Side-chain changes in a nanobody against a DUF4160 protein

The target was a bacterial DUF4160 domain-containing protein: MVLGFNHNVRYRDEIFHVQTEDSGIDHPHFITLLFKGGVILCSKKTSYADILKTENLHAVVEELMKEQHKEMMRRLKSGEFDDRAFPSGKTL

The starting binder was a nanobody: QLQLVESGGGLVQAGGSLRLSCTASGSAFLMGWFRQGPGKEREFVAVIRVDLGTTNYVDSVKGRFTISRDNAKNTLYLQMNSLKSEDTAVYYCAAILSVSDVRWYWGKGTRVTVSS

Backbone model:
């Protein structure tokens, strides 16, 4: 099991939380969640079942998790979730 | 389609050195080396993260083998020093293309024989 990642991200003066956790070899996937105020805006689950026979699997999975975690932060900052994150449309 | 082509295998005496190369036809997220000895399953040897250069090795080769990459040539290397008879194997180049496609893609392999 690889230790998870947690990051608070400021975007458009709001605080978001990105969390990535490994479920371990019995359920060989890791999951990234994007939160605002306790509400999940996005989840991404990635299976590593096809690479389970890798010796030093921990190091490989860690690098994959780091990249998925970073990708979620980039998706947030690109505005992908703006409709759900800022639903009032108050810019008018 | 990703193609991985290994070269540099051969016969070498125990204690000697050999450098393997792997040319990739495209981009990858992770690249590495595996090996399969006589009567054994394929085993992990080393991996490098392509964008950051972070490396990881199986314990039995630490201090003897070095994985590296030449960015300009899109070529992966394995420098093998202090070779032992236990290192006799077919060595395979391998890659994981992205976090969206988590599986190993394999080369054809190159044979390394370590004799006394």
């Amino acid at each position: 099991m690889v230790l998870g990642f947690n990051h608070n991200v400021r975007y458009r003066d709001e605080i978001f939380h990105v969390q990535t956790e490994d479920s371990g070899i019995d359920h060989p996937h890791f999951i990234t969640l994007l939160f605002k105020g306790g509400v999940i805006l996005c989840s991404k689950k990635t299976s590593y079942a096809d690479i389970l026979k890798t010796e030093n699997l921990h190091a490989v999975v860690e690098e994959l998790m780091k990249e998925q975690h970073k990708e979620m932060m980039r998706r947030l900052k690109s505005g992908e979730f703006d409709d759900r994150a800022f639903p009032s449309g108050k810019t008018l | 389609q990703l193609q991985l082509v290994e070269s540099g295998g051969g016969l070498v005496q125990a204690g000697g050195s050999l450098r393997l190369s792997c040319t990739a036809s495209g981009s990858a997220f992770l690249m590495g080396w595996f090996r399969q000895g006589p009567g054994k399953e394929r085993e992990f040897v080393a991996v490098i993260r392509v964008d950051l250069g972070t490396t990881n090795y199986v314990d039995s080769v630490k201090g003897r083998f070095t994985i590296s990459r030449d960015n300009a040539k899109n070529t992966l290397y394995l420098q093998m020093n202090s070779l032992k008879s236990e290192d006799t194997a077919v060595y395979y180049c391998a890659a994981i293309l992205s976090v969206s496609d988590v599986r190993w893609y394999w080369g054809k392999g190159t044979r390394v024989t370590v004799s006394s």

The site combined a target helix, bearing hydrophobic Val60 and Leu64 beside charged Glu63, Glu67 and Lys70, with a loop bearing Tyr48, Ile51 and Thr54. The nanobody met it with its three variable loops, CDR1 to CDR3, and part of its framework. Numbering is sequential along each chain and follows no antibody scheme.

All structures and binding effects here were predicted by computation, and none was measured. Each variant was made from, and compared with, the best design so far, called the parent.

R103Y, in CDR3, left predicted binding about the same. The arginine had only grazed target Asp50 and Ile51. The tyrosine rested against Asp50, and binder Ser100 gained a hydrogen bond to target Lys44, but these contacts brought no clear advantage, so Arg103 stayed.

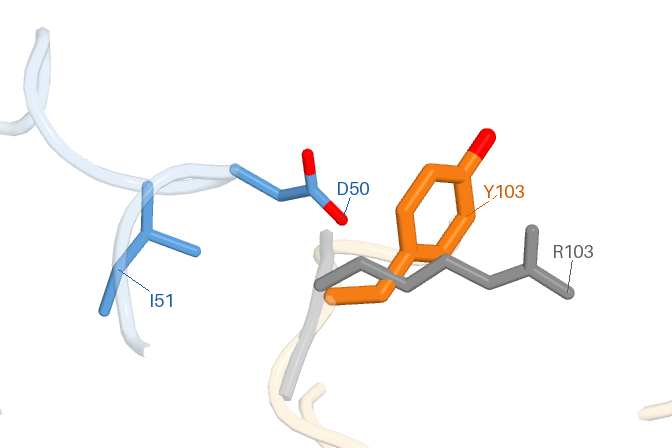
R103Y is shown beside target Asp50 and Ile51, with the old side chain gray, the new one orange and target residues blue. Only one of the repeated predictions is pictured each time, with dashes for its possible hydrogen bonds; some don't hold up in repeat predictions, and the text doesn't count them.

F29N, in CDR1, made predicted binding far weaker. Phe29 had lain against target Glu63, Leu64 and Glu67, whereas the variant could not be placed reliably. A small polar amide probably could not replace the ring's nonpolar contact with the helix.

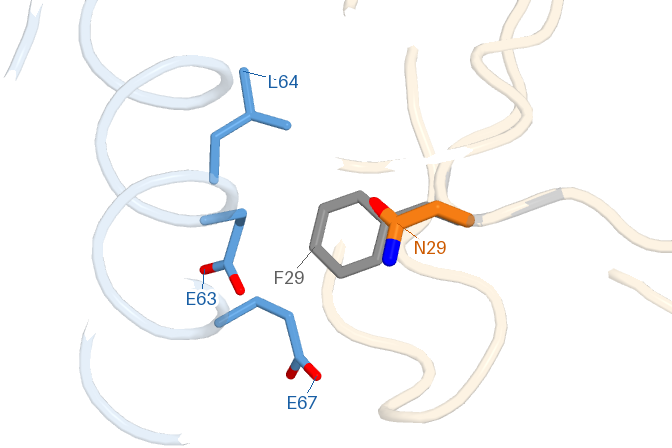
F29N is laid onto the parent's pose beside target Glu63, Leu64 and Glu67.

V102A, in CDR3, greatly underperformed in silico. Val102 had nestled among target Tyr48, Ile51 and Leu64, bridging loop and helix. With alanine, the model found no convincing complex, perhaps because losing two methyl groups left this hydrophobic patch underfilled.

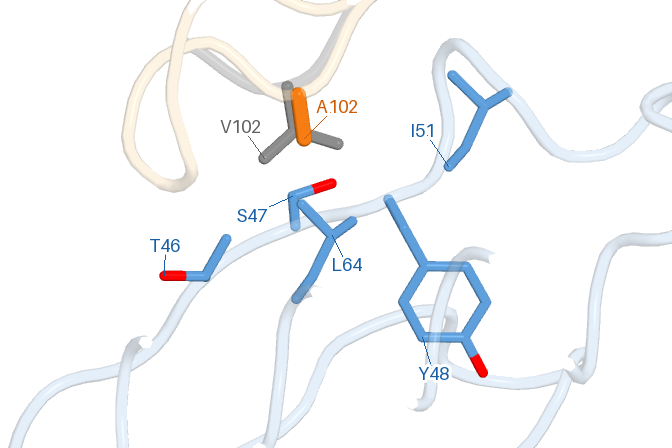
V102A is shown with target Thr46, Ser47, Tyr48, Ile51 and Leu64.

V99H, also in CDR3, was much less likely to bind, by the model. Valine had covered target Leu64 and Glu67, and the variant's placement was uncertain. The larger, more polar imidazole may have fitted poorly against the helix.

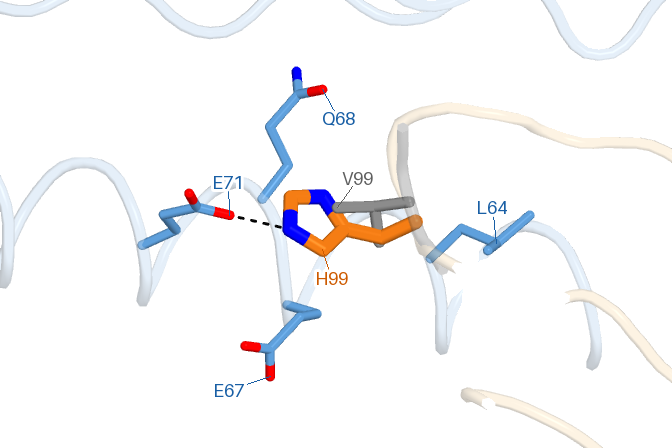
V99H is shown with target Leu64, Glu67, Gln68 and Glu71.

With F29R, predicted binding was far weaker. Arginine might seem suited to target Glu63 and Glu67, which Phe29 had touched, yet no dependable arrangement emerged. Together with the asparagine result, this suggested that position 29 needed nonpolar contact despite its acidic neighbors.

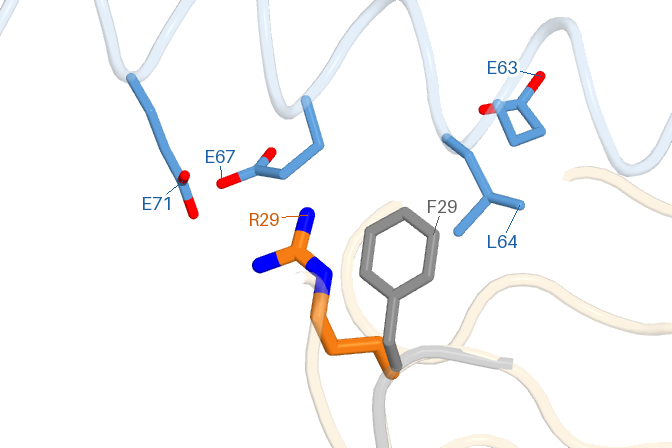
F29R is laid onto the parent's pose beside target Glu63, Leu64, Glu67 and Glu71.

W104A, in CDR3, underperformed by a wide margin in silico. Trp104 had pressed against target Ile51 and Thr54 and hydrogen-bonded to the latter. Alanine offered neither a broad surface nor a side-chain donor, which may explain why the model could not settle on a complex.

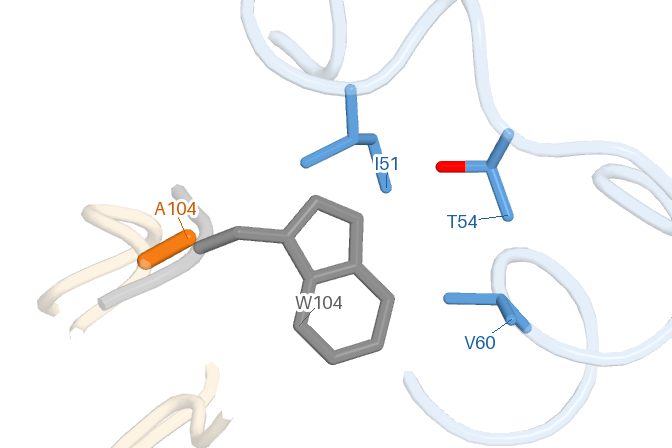
W104A is laid onto the parent's pose beside target Ile51, Thr54 and Val60.

F29L strengthened predicted binding, and this variant became the parent. Where phenylalanine had touched target Glu63, Leu64 and Glu67, leucine kept only Glu67, but neighboring binder Leu30 now reached Leu64. A smaller side chain that remained hydrophobic may have let CDR1 sit better against the helix.

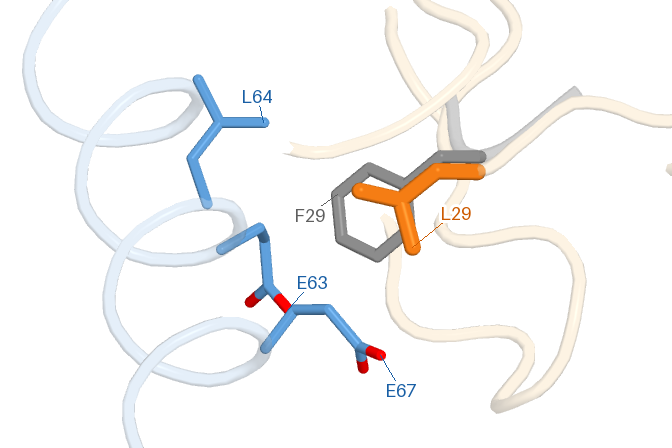
F29L is shown with target Glu63, Leu64 and Glu67.

R49K, in CDR2, made the nanobody much less likely to bind, by the model. Arginine had formed salt bridges with target Glu63 and Glu67. Lysine kept only the Glu67 bridge and brought its charge near target Lys70. Preserving charge was apparently not enough, since an amine cannot spread its hydrogen bonds as widely as a guanidinium group.

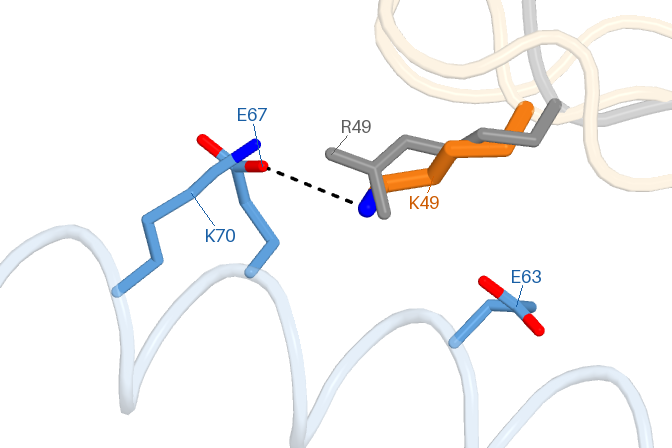
R49K is shown with target Glu63, Glu67 and Lys70.

W104F weakened predicted binding. In this parent, tryptophan contacted target Ile51 and Val60 and hydrogen-bonded to Thr54. Phenylalanine kept the nonpolar contacts and added target Leu57, but could not make the hydrogen bond. The framework contacts also shifted: binder Glu41 met target Glu55, binder Arg42 and Phe44 formed backbone hydrogen bonds with it, and binder Glu43 no longer sat near its like charge. However, Phe44 lost its packing against target Thr54 and Glu55, and the losses seemingly outweighed the gains.

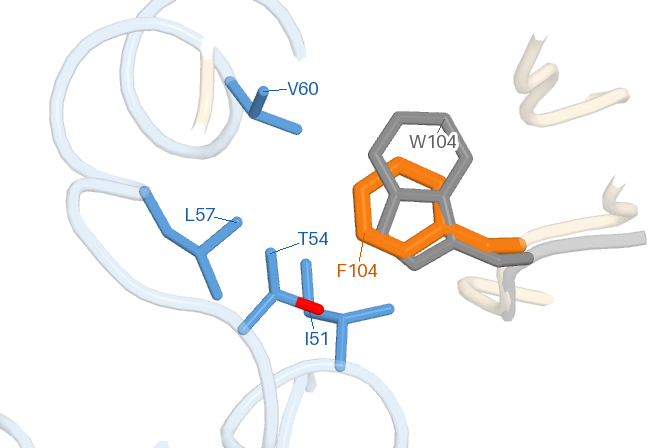
W104F is shown with target Ile51, Thr54, Leu57 and Val60.

I96D, in CDR3, underperformed severely in silico. Isoleucine had leaned on target Ile51, while the aspartate variant had no trustworthy binding geometry. Burying a carboxylate against a hydrocarbon side chain would probably cost hydration with nothing in return.

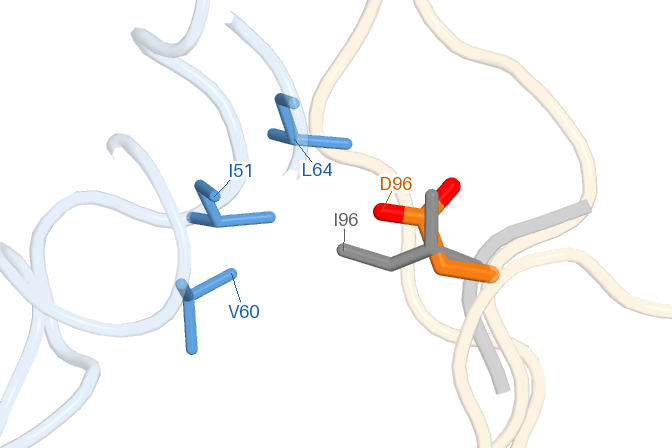
I96D is laid onto the parent's pose beside target Ile51, Val60 and Leu64.

For W104I, predicted binding was far weaker. Tryptophan's contacts with target Ile51, Val60 and Thr54 gave way to a poorly defined complex. With phenylalanine costing less than isoleucine or alanine, this position appeared to need a broad aromatic face, ideally with a hydrogen-bond donor.

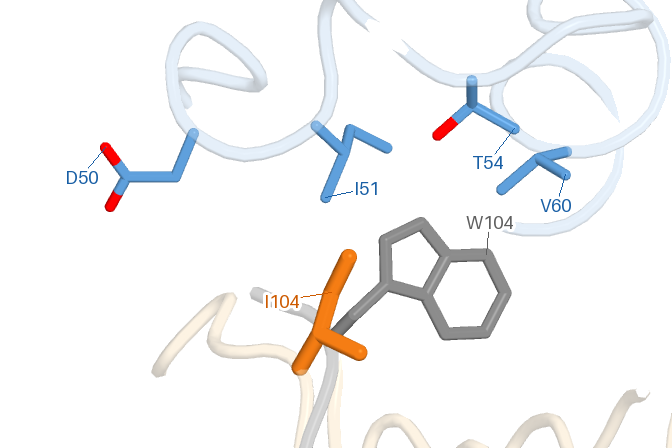
W104I is laid onto the parent's pose beside target Asp50, Ile51, Thr54 and Val60.

T54V, in the binder's CDR2, outperformed the parent in silico and was carried forward. Threonine had only brushed target Glu63, whereas valine packed against it. Exchanging a hydroxyl for a methyl preserved the branched shape and plausibly suited the nonpolar stem of the glutamate.

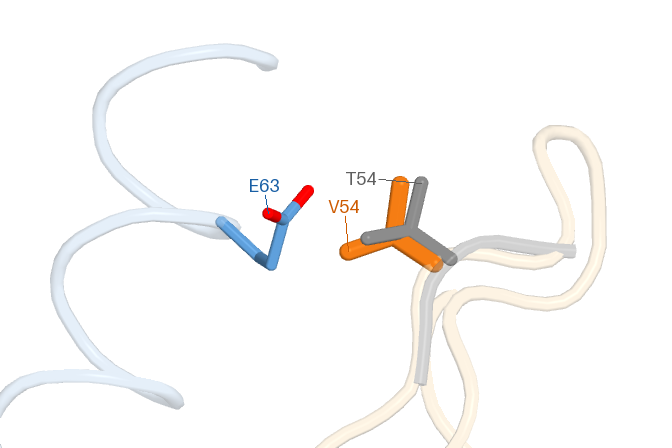
The binder change T54V is shown with target Glu63.

R49N was more likely to bind, by the model, and joined F29L/T54V in the parent. Arginine had made salt bridges to target Glu63 and Glu67 and a hydrogen bond to the Glu63 backbone. Asparagine gave up the bridges but still packed against Glu63 and hydrogen-bonded to it. A short, neutral amide may have been cheaper to immobilize and desolvate, and it avoided the repulsion from target Lys70 that lysine had faced.

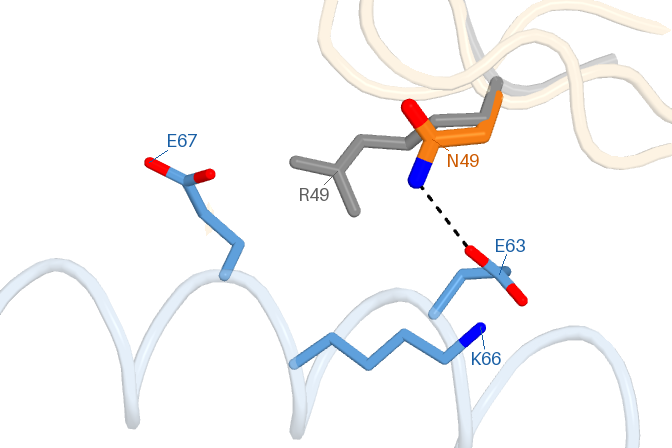
R49N is shown with target Glu63, Lys66 and Glu67.

L30F, in CDR1, sharply weakened predicted binding. Leu30 by now sat against target Val60, Glu63 and Leu64, and with phenylalanine the model could not position the nanobody with confidence. The rigid ring was probably too bulky for that space.

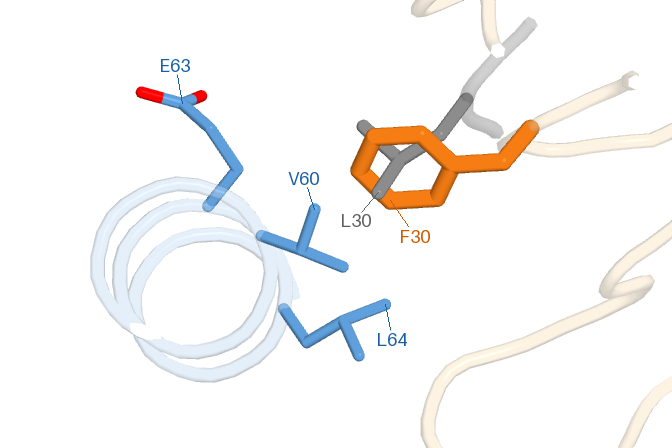
L30F is shown with target Val60, Glu63 and Leu64.

N49K greatly underperformed the parent in silico. Lysine retained the packing against target Glu63 and replaced asparagine's hydrogen bond with salt bridges to Glu63 and Glu67, but again lay near target Lys70. Lysine thus fared badly with or without the Glu63 bridge, pointing to repulsion or the cost of burying its compact charge. The contacts did not fully explain this, since arginine had also approached Lys70 in the starting design.

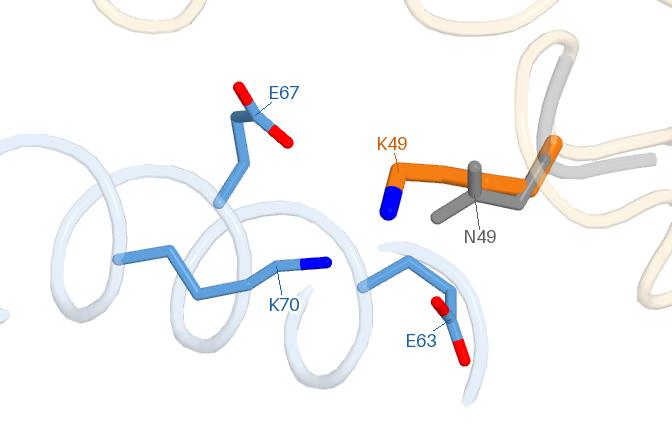
N49K is shown with target Glu63, Glu67 and Lys70.

L30D left the nanobody far less likely to bind, by the model. Leucine's fit against target Val60, Glu63 and Leu64 had no credible counterpart in the variant. Aspartate presumably removed hydrophobic contact while placing negative charge beside Glu63.

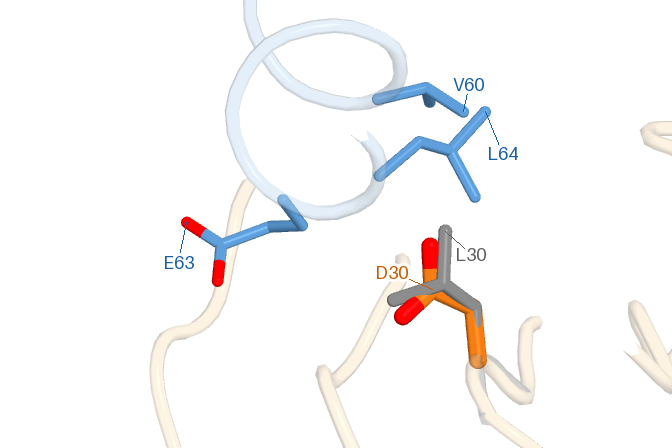
L30D is laid onto the parent's pose beside target Val60, Glu63 and Leu64.

The best design overall carried F29L/R49N/T54V, with a confidently modelled interface and far stronger predicted binding than the start. Its sequence was: QLQLVESGGGLVQAGGSLRLSCTASGSALLMGWFRQGPGKEREFVAVINVDLGVTNYVDSVKGRFTISRDNAKNTLYLQMNSLKSEDTAVYYCAAILSVSDVRWYWGKGTRVTVSS

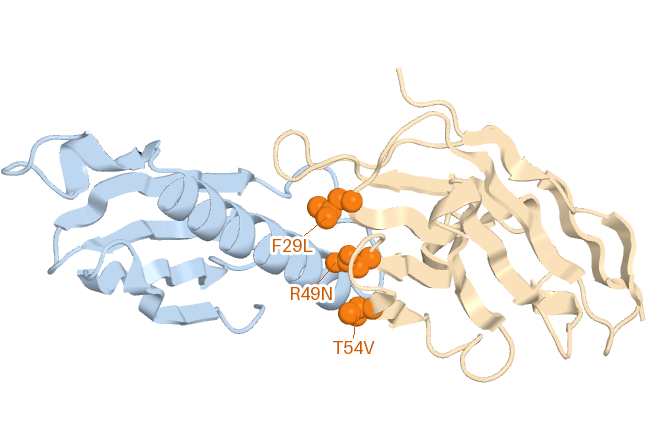
The whole final complex is shown with the target pale blue, the binder pale orange and the side chains of F29L/R49N/T54V as orange spheres.

Against this target, the predictions favored closely fitted hydrophobic side chains around Tyr48, Ile51, Val60 and Leu64. Binder Leu30, Ile96, Val99 and Val102 supplied aliphatic packing, while Trp104 added an aromatic face and a hydrogen bond to target Thr54. In the binder's framework, Phe44, Asn56 and Tyr57 contacted target Asn56, though these positions were never varied.

Along target Glu63 and Glu67, the predictions favored neutral binder residues: leucine at 29, valine at 54 and a hydrogen-bonding asparagine at 49. They disfavored lysine at 49, polar or charged residues at 29, aspartate at 30 or 96, larger rings in place of Leu30 or Val99, trimming Val102, and every tested replacement of Trp104. Even beside an acidic surface, shape and nonpolar fit appeared to matter more than opposite charge.